Engineer: The target is an ESAT-6-like protein from Eubacteriales: MAGQIRVTPEFLDLASSRMDAKIEEYQHLYTRLYEEIDRLSGSWQGKDHQAFVDQIRGFEGDFVKMAQLMREYSLYLKQSANAYRETQEQVCLASRRLQN
The starting nanobody, numbered sequentially along its chain, is: QVQLQESGGGSVQPGGSLTLSCAASGYTFSVYSMGWFRQAPGKENEGVAAIDAIDGSTTYADSVKGRFTISRDNAKDTVYLRMNSLKPEDTAIYYCASGLKPLDRRSEWRYWGQGTQVTVSS

Here is the predicted structure of the unmutated complex.
Amino acid sequence: MAGQIRVTPEFLDLASSRMDAKIEEYQHLYTRLYEEIDRLSGSWQGKDHQAFVDQIRGFEGDFVKMAQLMREYSLYLKQSANAYRETQEQVCLASRRLQN
Amino acid sequence: QVQLQESGGGSVQPGGSLTLSCAASGYTFSVYSMGWFRQAPGKENEGVAAIDAIDGSTTYADSVKGRFTISRDNAKDTVYLRMNSLKPEDTAIYYCASGLKPLDRRSEWRYWGQGTQVTVSS
Repeated sequence: MAGQIRVTPEFLDLASSRMDAKIEEYQHLYTRLYEEIDRLSGSWQGKDHQAFVDQIRGFEGDFVKMAQLMREYSLYLKQSANAYRETQEQVCLASRRLQN
Repeated sequence: QVQLQESGGGSVQPGGSLTLSCAASGYTFSVYSMGWFRQAPGKENEGVAAIDAIDGSTTYADSVKGRFTISRDNAKDTVYLRMNSLKPEDTAIYYCASGLKPLDRRSEWRYWGQGTQVTVSS
């Protein structure tokens, strides 16, 4: 009873919404990282600094790609919830025919 | 220093076209969503178009759908607004902005340009 999880359309919708919140948190975190890197670029000089900045900027595409994959997964969860509702409706309609 | 610099505004007759550009500098352009906002005389600032940082998806105000197109070029740190079939009610100061949220949450738009005037009159 306690701790048991059922796969329902509502559970899938909740999982999608939780994923959406995590995507927002993730995006805020990496934009803050780049805000700090940009601030440091304005006040720090030297070849070691430039190499560090170039390395960090090389990851920005990876952060964005990960956020995109997370968003695609969130959409998949939402679509799965909708498909599951449609299946439940068809089973309900079939059951009513049998009762008649 | 963060700068967003709009250009391409001007006067045009109804039915005409303009393309606005916004050049960004001093920050990591590619991780931000970009948007265009406008303010007509005597009206509140309204969101016009946005392009999402994550997947490049676009949103538009209902009043401009089918006429305006937003695009971005991350290699040039530039966002564009192509405006076709312009109407007198499109007359406004147009602002470029960087943010993380949809058009209807203006407080989430962190950096703003200084604006470019678009005037549509006969």

Analyst: Every structure and binding outcome here comes from computation rather than experiment.

Engineer: Does a step combining L100F and E108D in CDR3 make the binder–target association less stable?

Analyst: Yes, it is predicted to become less stable. The binder's Leu100 rests against target Gln27, His28 and Thr31, while its Glu108 only grazes His28. The variant has no reliable pose. A rigid aromatic ring may fit poorly where leucine sits, but the two mutations can't be separated.

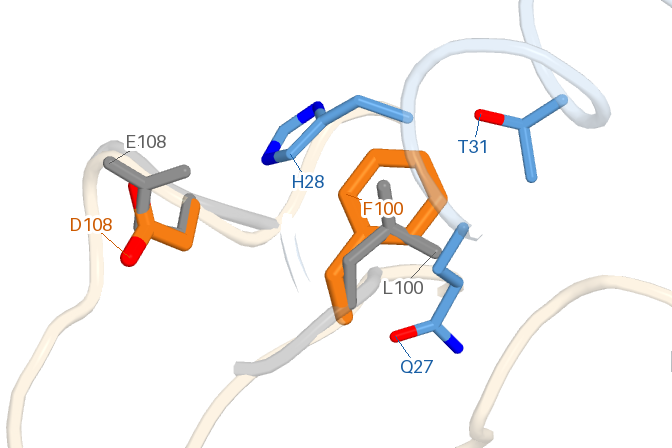
L100F and E108D are overlaid on the earlier pose near target Gln27, His28 and Thr31, with old side chains gray, new ones orange and target residues blue. The close-ups each come from a single predicted structure, whose polar contacts are dashed; the text goes by what most predictions agree on, which may be fewer bonds.

Engineer: Is the variant with Y27H, Y32N, I54A and Y111R a stronger binder?

Analyst: No, it's predicted to be weaker, and its placement is uncertain. The binder's Tyr32 hydrogen-bonds to target Glu35, and its Ile54 lies against Gln27, Ala67, Gln68 and Arg71. Shortening both could cost reach and buried surface. The other two tyrosines make only marginal contact, though any of these mutations could contribute.

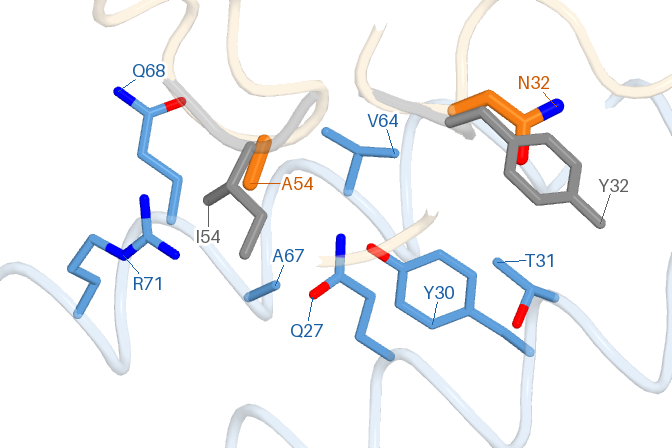
I54A and Y32N are overlaid on the earlier pose near target Gln27, Thr31, Ala67, Gln68 and Arg71.

Engineer: Would D52Y, in CDR2, outcompete the incumbent for the target?

Analyst: No, the predictions suggest it would lose. The binder's Asp52 forms a salt bridge with target Arg71. Tyrosine removes the negative charge and adds bulk, which may be why no dependable pose emerges.

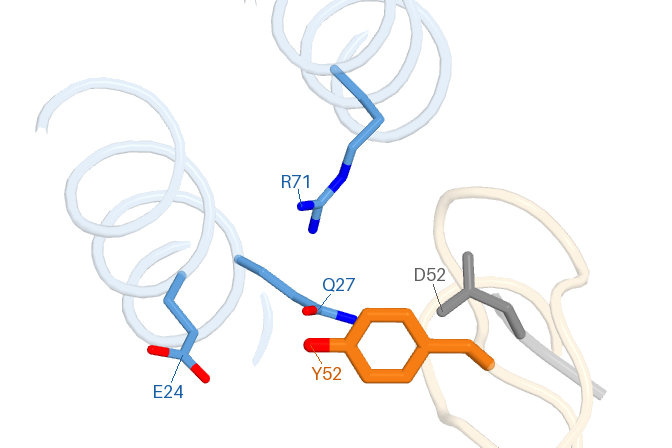
D52Y is shown with target Glu24, Gln27 and Arg71.

Engineer: Do G26N, Y27N, V31L and E108N together destabilize the association?

Analyst: Yes, the modelled association is less stable. The binder's Gly26 and Tyr27 brush target Asp38, its Glu108 brushes His28, and its Val31 packs against Tyr30 and Thr31. Three of the mutations fall in CDR1 and might reshape that loop, but without a trustworthy pose the cause stays open.

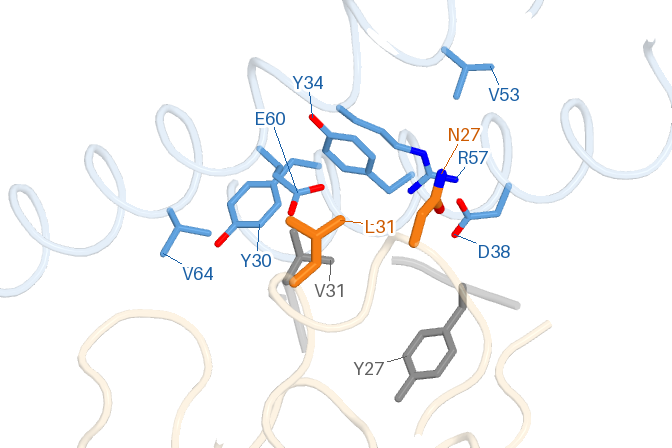
V31L and Y27N are overlaid on the earlier pose near target Tyr30, Tyr34, Asp38 and Glu60.

Engineer: Is the S30R variant, altered in CDR1, a stronger binder?

Analyst: Yes, far stronger by prediction, and it becomes the incumbent. The binder's Ser30 hydrogen-bonds to target Glu60, whereas arginine only skims Glu60 and Val64. Those contacts don't explain so large a gain, although a positive charge near the glutamate could be favorable.

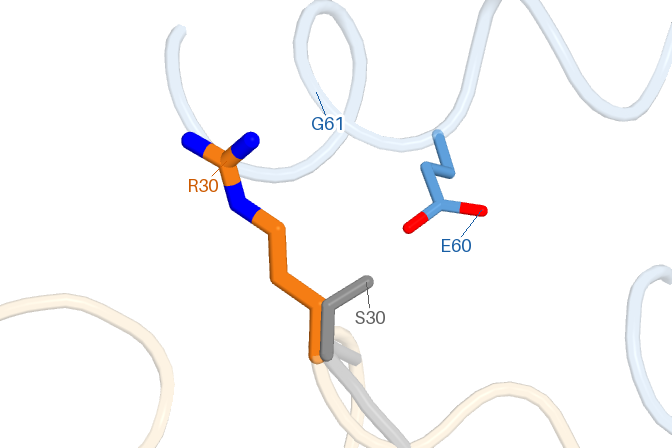
S30R is shown with target Glu60 and Gly61.

Engineer: Would a variant with Y32H and D55W outcompete this incumbent?

Analyst: No, it is expected to lose badly. The binder's Tyr32 leans on target Thr31 and hydrogen-bonds to Glu35, while its Asp55 packs against Arg71 and forms a salt bridge with it. Histidine is shorter than tyrosine and tryptophan is uncharged, so both polar links are at risk. No convincing pose shows which matters more.

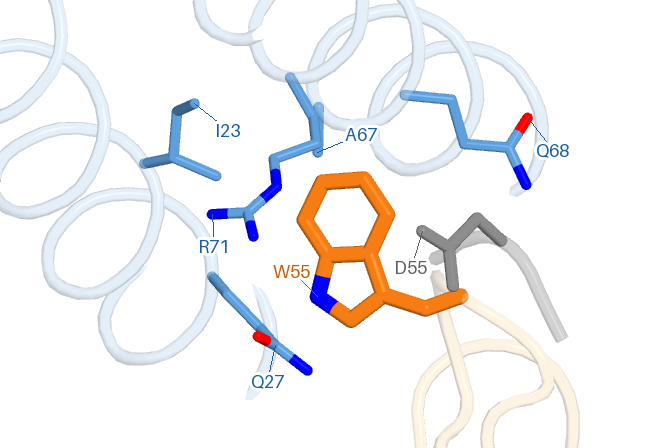
D55W is shown with target Ile23, Gln27, Ala67, Gln68 and Arg71.

Engineer: Does combining T28E, V31L, Y32N and L100F make the association less stable?

Analyst: Yes, much less stable in the prediction, with the binding geometry unresolved. The binder's Thr28 hydrogen-bonds to target Asp38 and packs against Tyr34 and Glu60, so a glutamate there might be repelled by those acids. The step also replaces binder Val31, Tyr32 and Leu100, all in contact with the target, so no single mutation takes the blame.

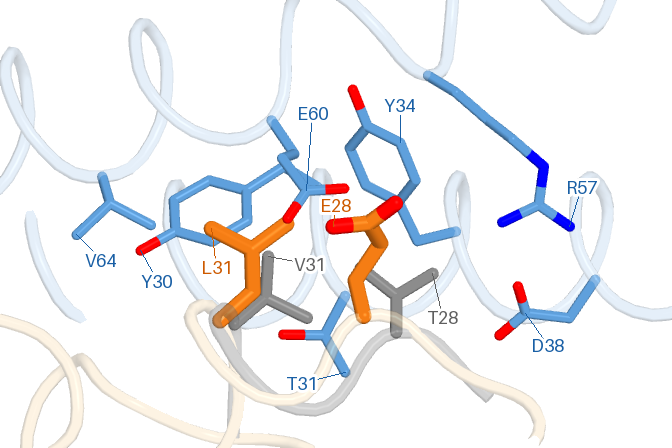
V31L and T28E are overlaid on the earlier pose near target Tyr30, Tyr34, Asp38 and Glu60.

Engineer: Is the variant pairing V31L with R106A a stronger binder?

Analyst: Yes, it's predicted to be stronger, and both mutations carry forward. The binder's Val31 packs against target Tyr30 and Tyr34; leucine keeps those and adds Thr31, which binder Tyr32 gives up. Binder position 106, in CDR3, has no lasting contact before or after. The longer hydrophobic side chain plausibly fills the site better, but its effect isn't isolated. Evidently the earlier losses involving V31L don't rule leucine out.

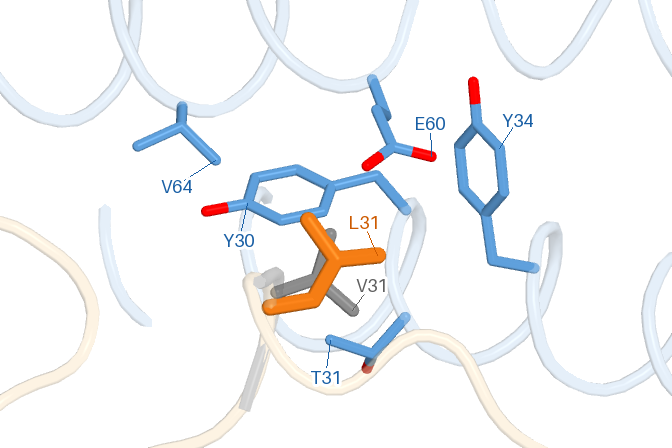
V31L is shown with target Tyr30, Thr31, Tyr34, Glu60 and Val64.

Engineer: Would T28I outcompete the incumbent?

Analyst: No, it would plausibly lose, going by the prediction. The binder's Thr28 hydrogen-bonds to target Asp38 and Arg57, with a backbone bond to Asp38 too. Isoleucine loses these and rests on Tyr34, while binder Tyr32 regains Thr31. The added packing apparently can't replace a small hydroxyl-bearing residue among charged neighbors.

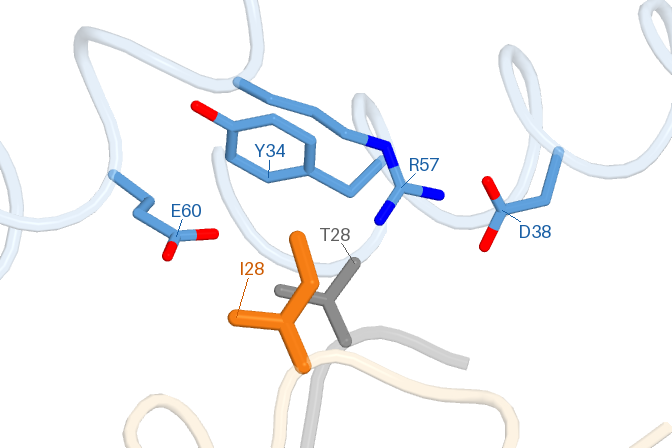
T28I is shown with target Tyr34, Asp38, Arg57 and Glu60.

Engineer: Does D52N make the association less stable?

Analyst: Yes, the computed association weakens. The binder's Asp52 bridges to target Arg71, whereas asparagine holds no persistent contact. Binder Ile54 also loses Arg71 and Leu31 loses Thr31, although Thr28 and Tyr32 gain packing. Asparagine is nearly aspartate's size, so this and D52Y together suggest that the charge matters.

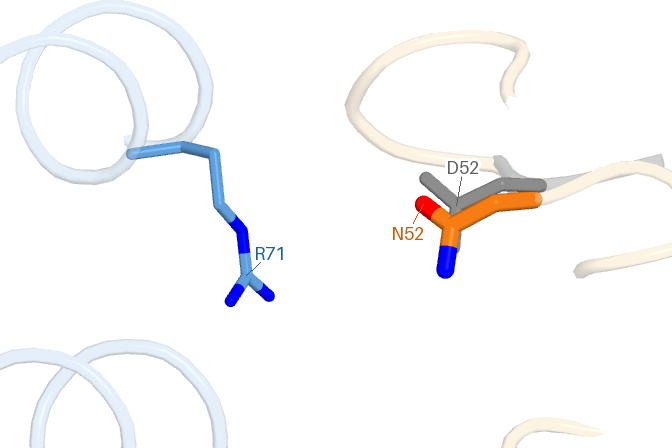
D52N is shown with target Arg71.

Engineer: Is the L100P variant a stronger binder?

Analyst: No, it is modelled as weaker. The binder's Leu100 covers target Gln27 and Thr31, but proline scarcely reaches Gln27. Its short ring probably buries less surface, and it may also constrain the CDR3 backbone.

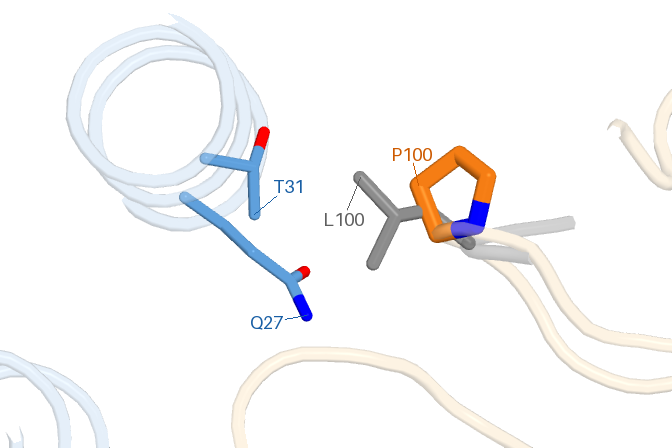
L100P is shown with target Gln27 and Thr31.

Engineer: Would A53M, in CDR2, outcompete the incumbent?

Analyst: No, it is predicted to lose by a wide margin. The binder's Ala53 lightly touches target Gln27 and Val64, and the methionine variant can't be placed reliably. There may be no room for a long side chain: light contact needn't mean free space.

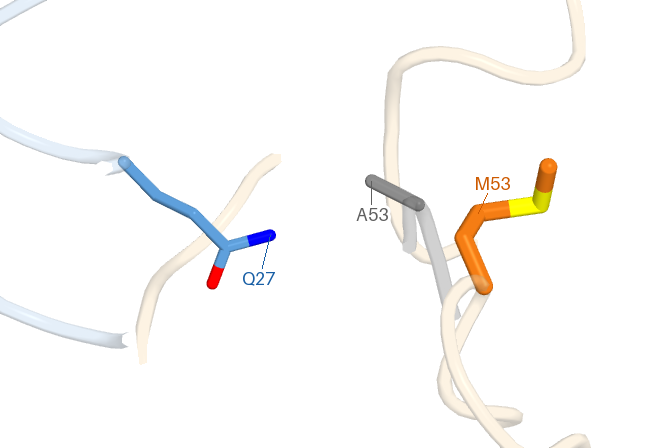
A53M is shown with target Gln27.

Engineer: Does I54L make the association less stable?

Analyst: No, it is expected to become more stable, and this variant is the new incumbent. Like isoleucine, the binder's Leu54 packs against target Gln27, Ala67, Gln68 and Arg71, with a backbone hydrogen bond to Gln68. Elsewhere, binder Leu31 gains Glu60, Tyr32 gains Thr31 and Leu100 loses Thr31. Moving the side chain's branch point may seat the loops better, but the unchanged local contacts don't settle it.

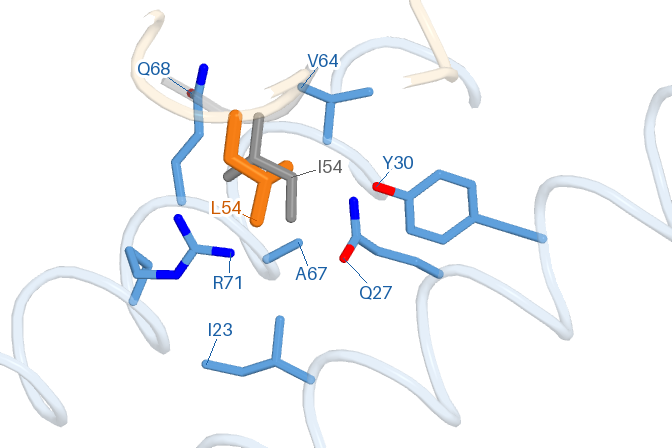
I54L is shown with target Gln27, Ala67, Gln68 and Arg71.

Engineer: Is the variant with L54F, D55G, L100M and R110K a stronger binder?

Analyst: No, it's far weaker in the prediction and has no credible pose. The binder's Leu54 and Leu100 both pack around target Gln27, its Asp55 bridges to Arg71, and its Arg110 bridges to Glu35 despite lying near the like-charged Arg39. Glycine can't form a salt bridge, lysine has different bonding geometry, and both leucine replacements alter shape. Any of these could be responsible.

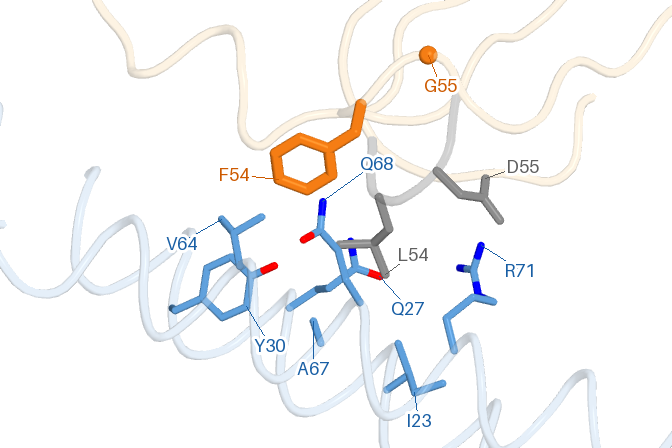
L54F and D55G are overlaid on the earlier pose near target Gln27, Ala67, Gln68 and Arg71.

Engineer: Would P102G, in CDR3, outcompete the incumbent?

Analyst: Plausibly not; they look evenly matched in the prediction, so proline stays. Neither residue keeps contact with the target, and the extra flexibility of glycine seems to matter little here.

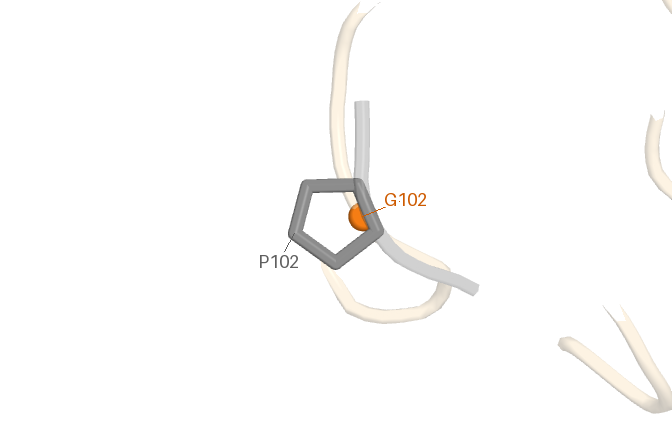
P102G is shown with no target residue close enough to draw.

Engineer: Do S33N, A53V, K101S and Y111W together make the association less stable?

Analyst: No, predicted stability improves, and all four are kept. The binder's Lys101 salt bridge to target Glu24 becomes a serine hydrogen bond, while binder Arg105 gains a bridge to Glu24 and binder Glu108 comes close to that like charge. Binder Val53 grazes Gln27 as alanine does, position 33 stays out of steady contact, and Trp111 only skims Glu35, where tyrosine makes a hydrogen bond.

The binder also loses Thr28's hydrogen bond to target Asp38, Arg30's packing on Glu60 and Leu31's packing on Tyr30. The rearrangement around Glu24 may help, but the contacts are mixed and no mutation can be credited alone.

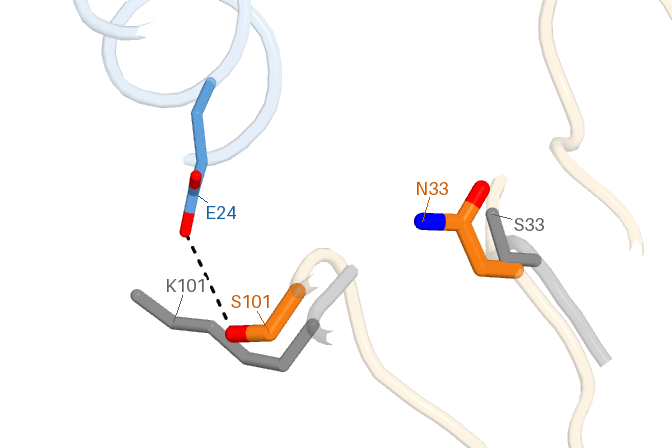
K101S and S33N are shown with target Glu24.

Engineer: Which design is best overall?

Analyst: That one, carrying S30R, V31L, S33N, A53V, I54L, K101S, R106A and Y111W. It is predicted to bind far better than the start, with a confidently modelled interface. Its sequence is: QVQLQESGGGSVQPGGSLTLSCAASGYTFRLYNMGWFRQAPGKENEGVAAIDVLDGSTTYADSVKGRFTISRDNAKDTVYLRMNSLKPEDTAIYYCASGLSPLDRASEWRWWGQGTQVTVSS

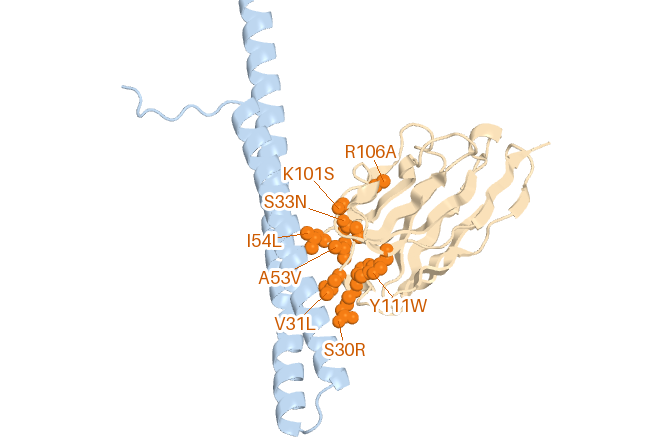
The whole final complex is shown with the target pale blue, the binder pale orange and side chains that differ from the start as orange spheres.

Engineer: What does this target want from a binder?

Analyst: The predictions favor complementary charges around aliphatic packing on its helices. Target Arg71 pairs with binder Asp52 and Asp55, with the clearest evidence for Asp52. Target Glu60 forms a salt bridge with binder Arg30 in the final design, Glu35 takes binder Arg110 and Tyr32, and Glu24 takes binder Arg105 and Ser101.

For packing, they favor leucine at binder position 54, against target Gln27, Ala67, Gln68 and Arg71, and at 100, against Gln27 and His28. Leucine also suits binder position 31, against target Thr31 and Glu60, though that mutation never appears alone.

On the binder, the predictions argue against neutralizing Asp52, swapping Thr28 for isoleucine, or putting proline at 100 or methionine at 53, where compact valine is tolerated. Aromatics at 54, 55 or 100 and shorter residues at 32 also look unfavorable, but that evidence comes only from combined mutations.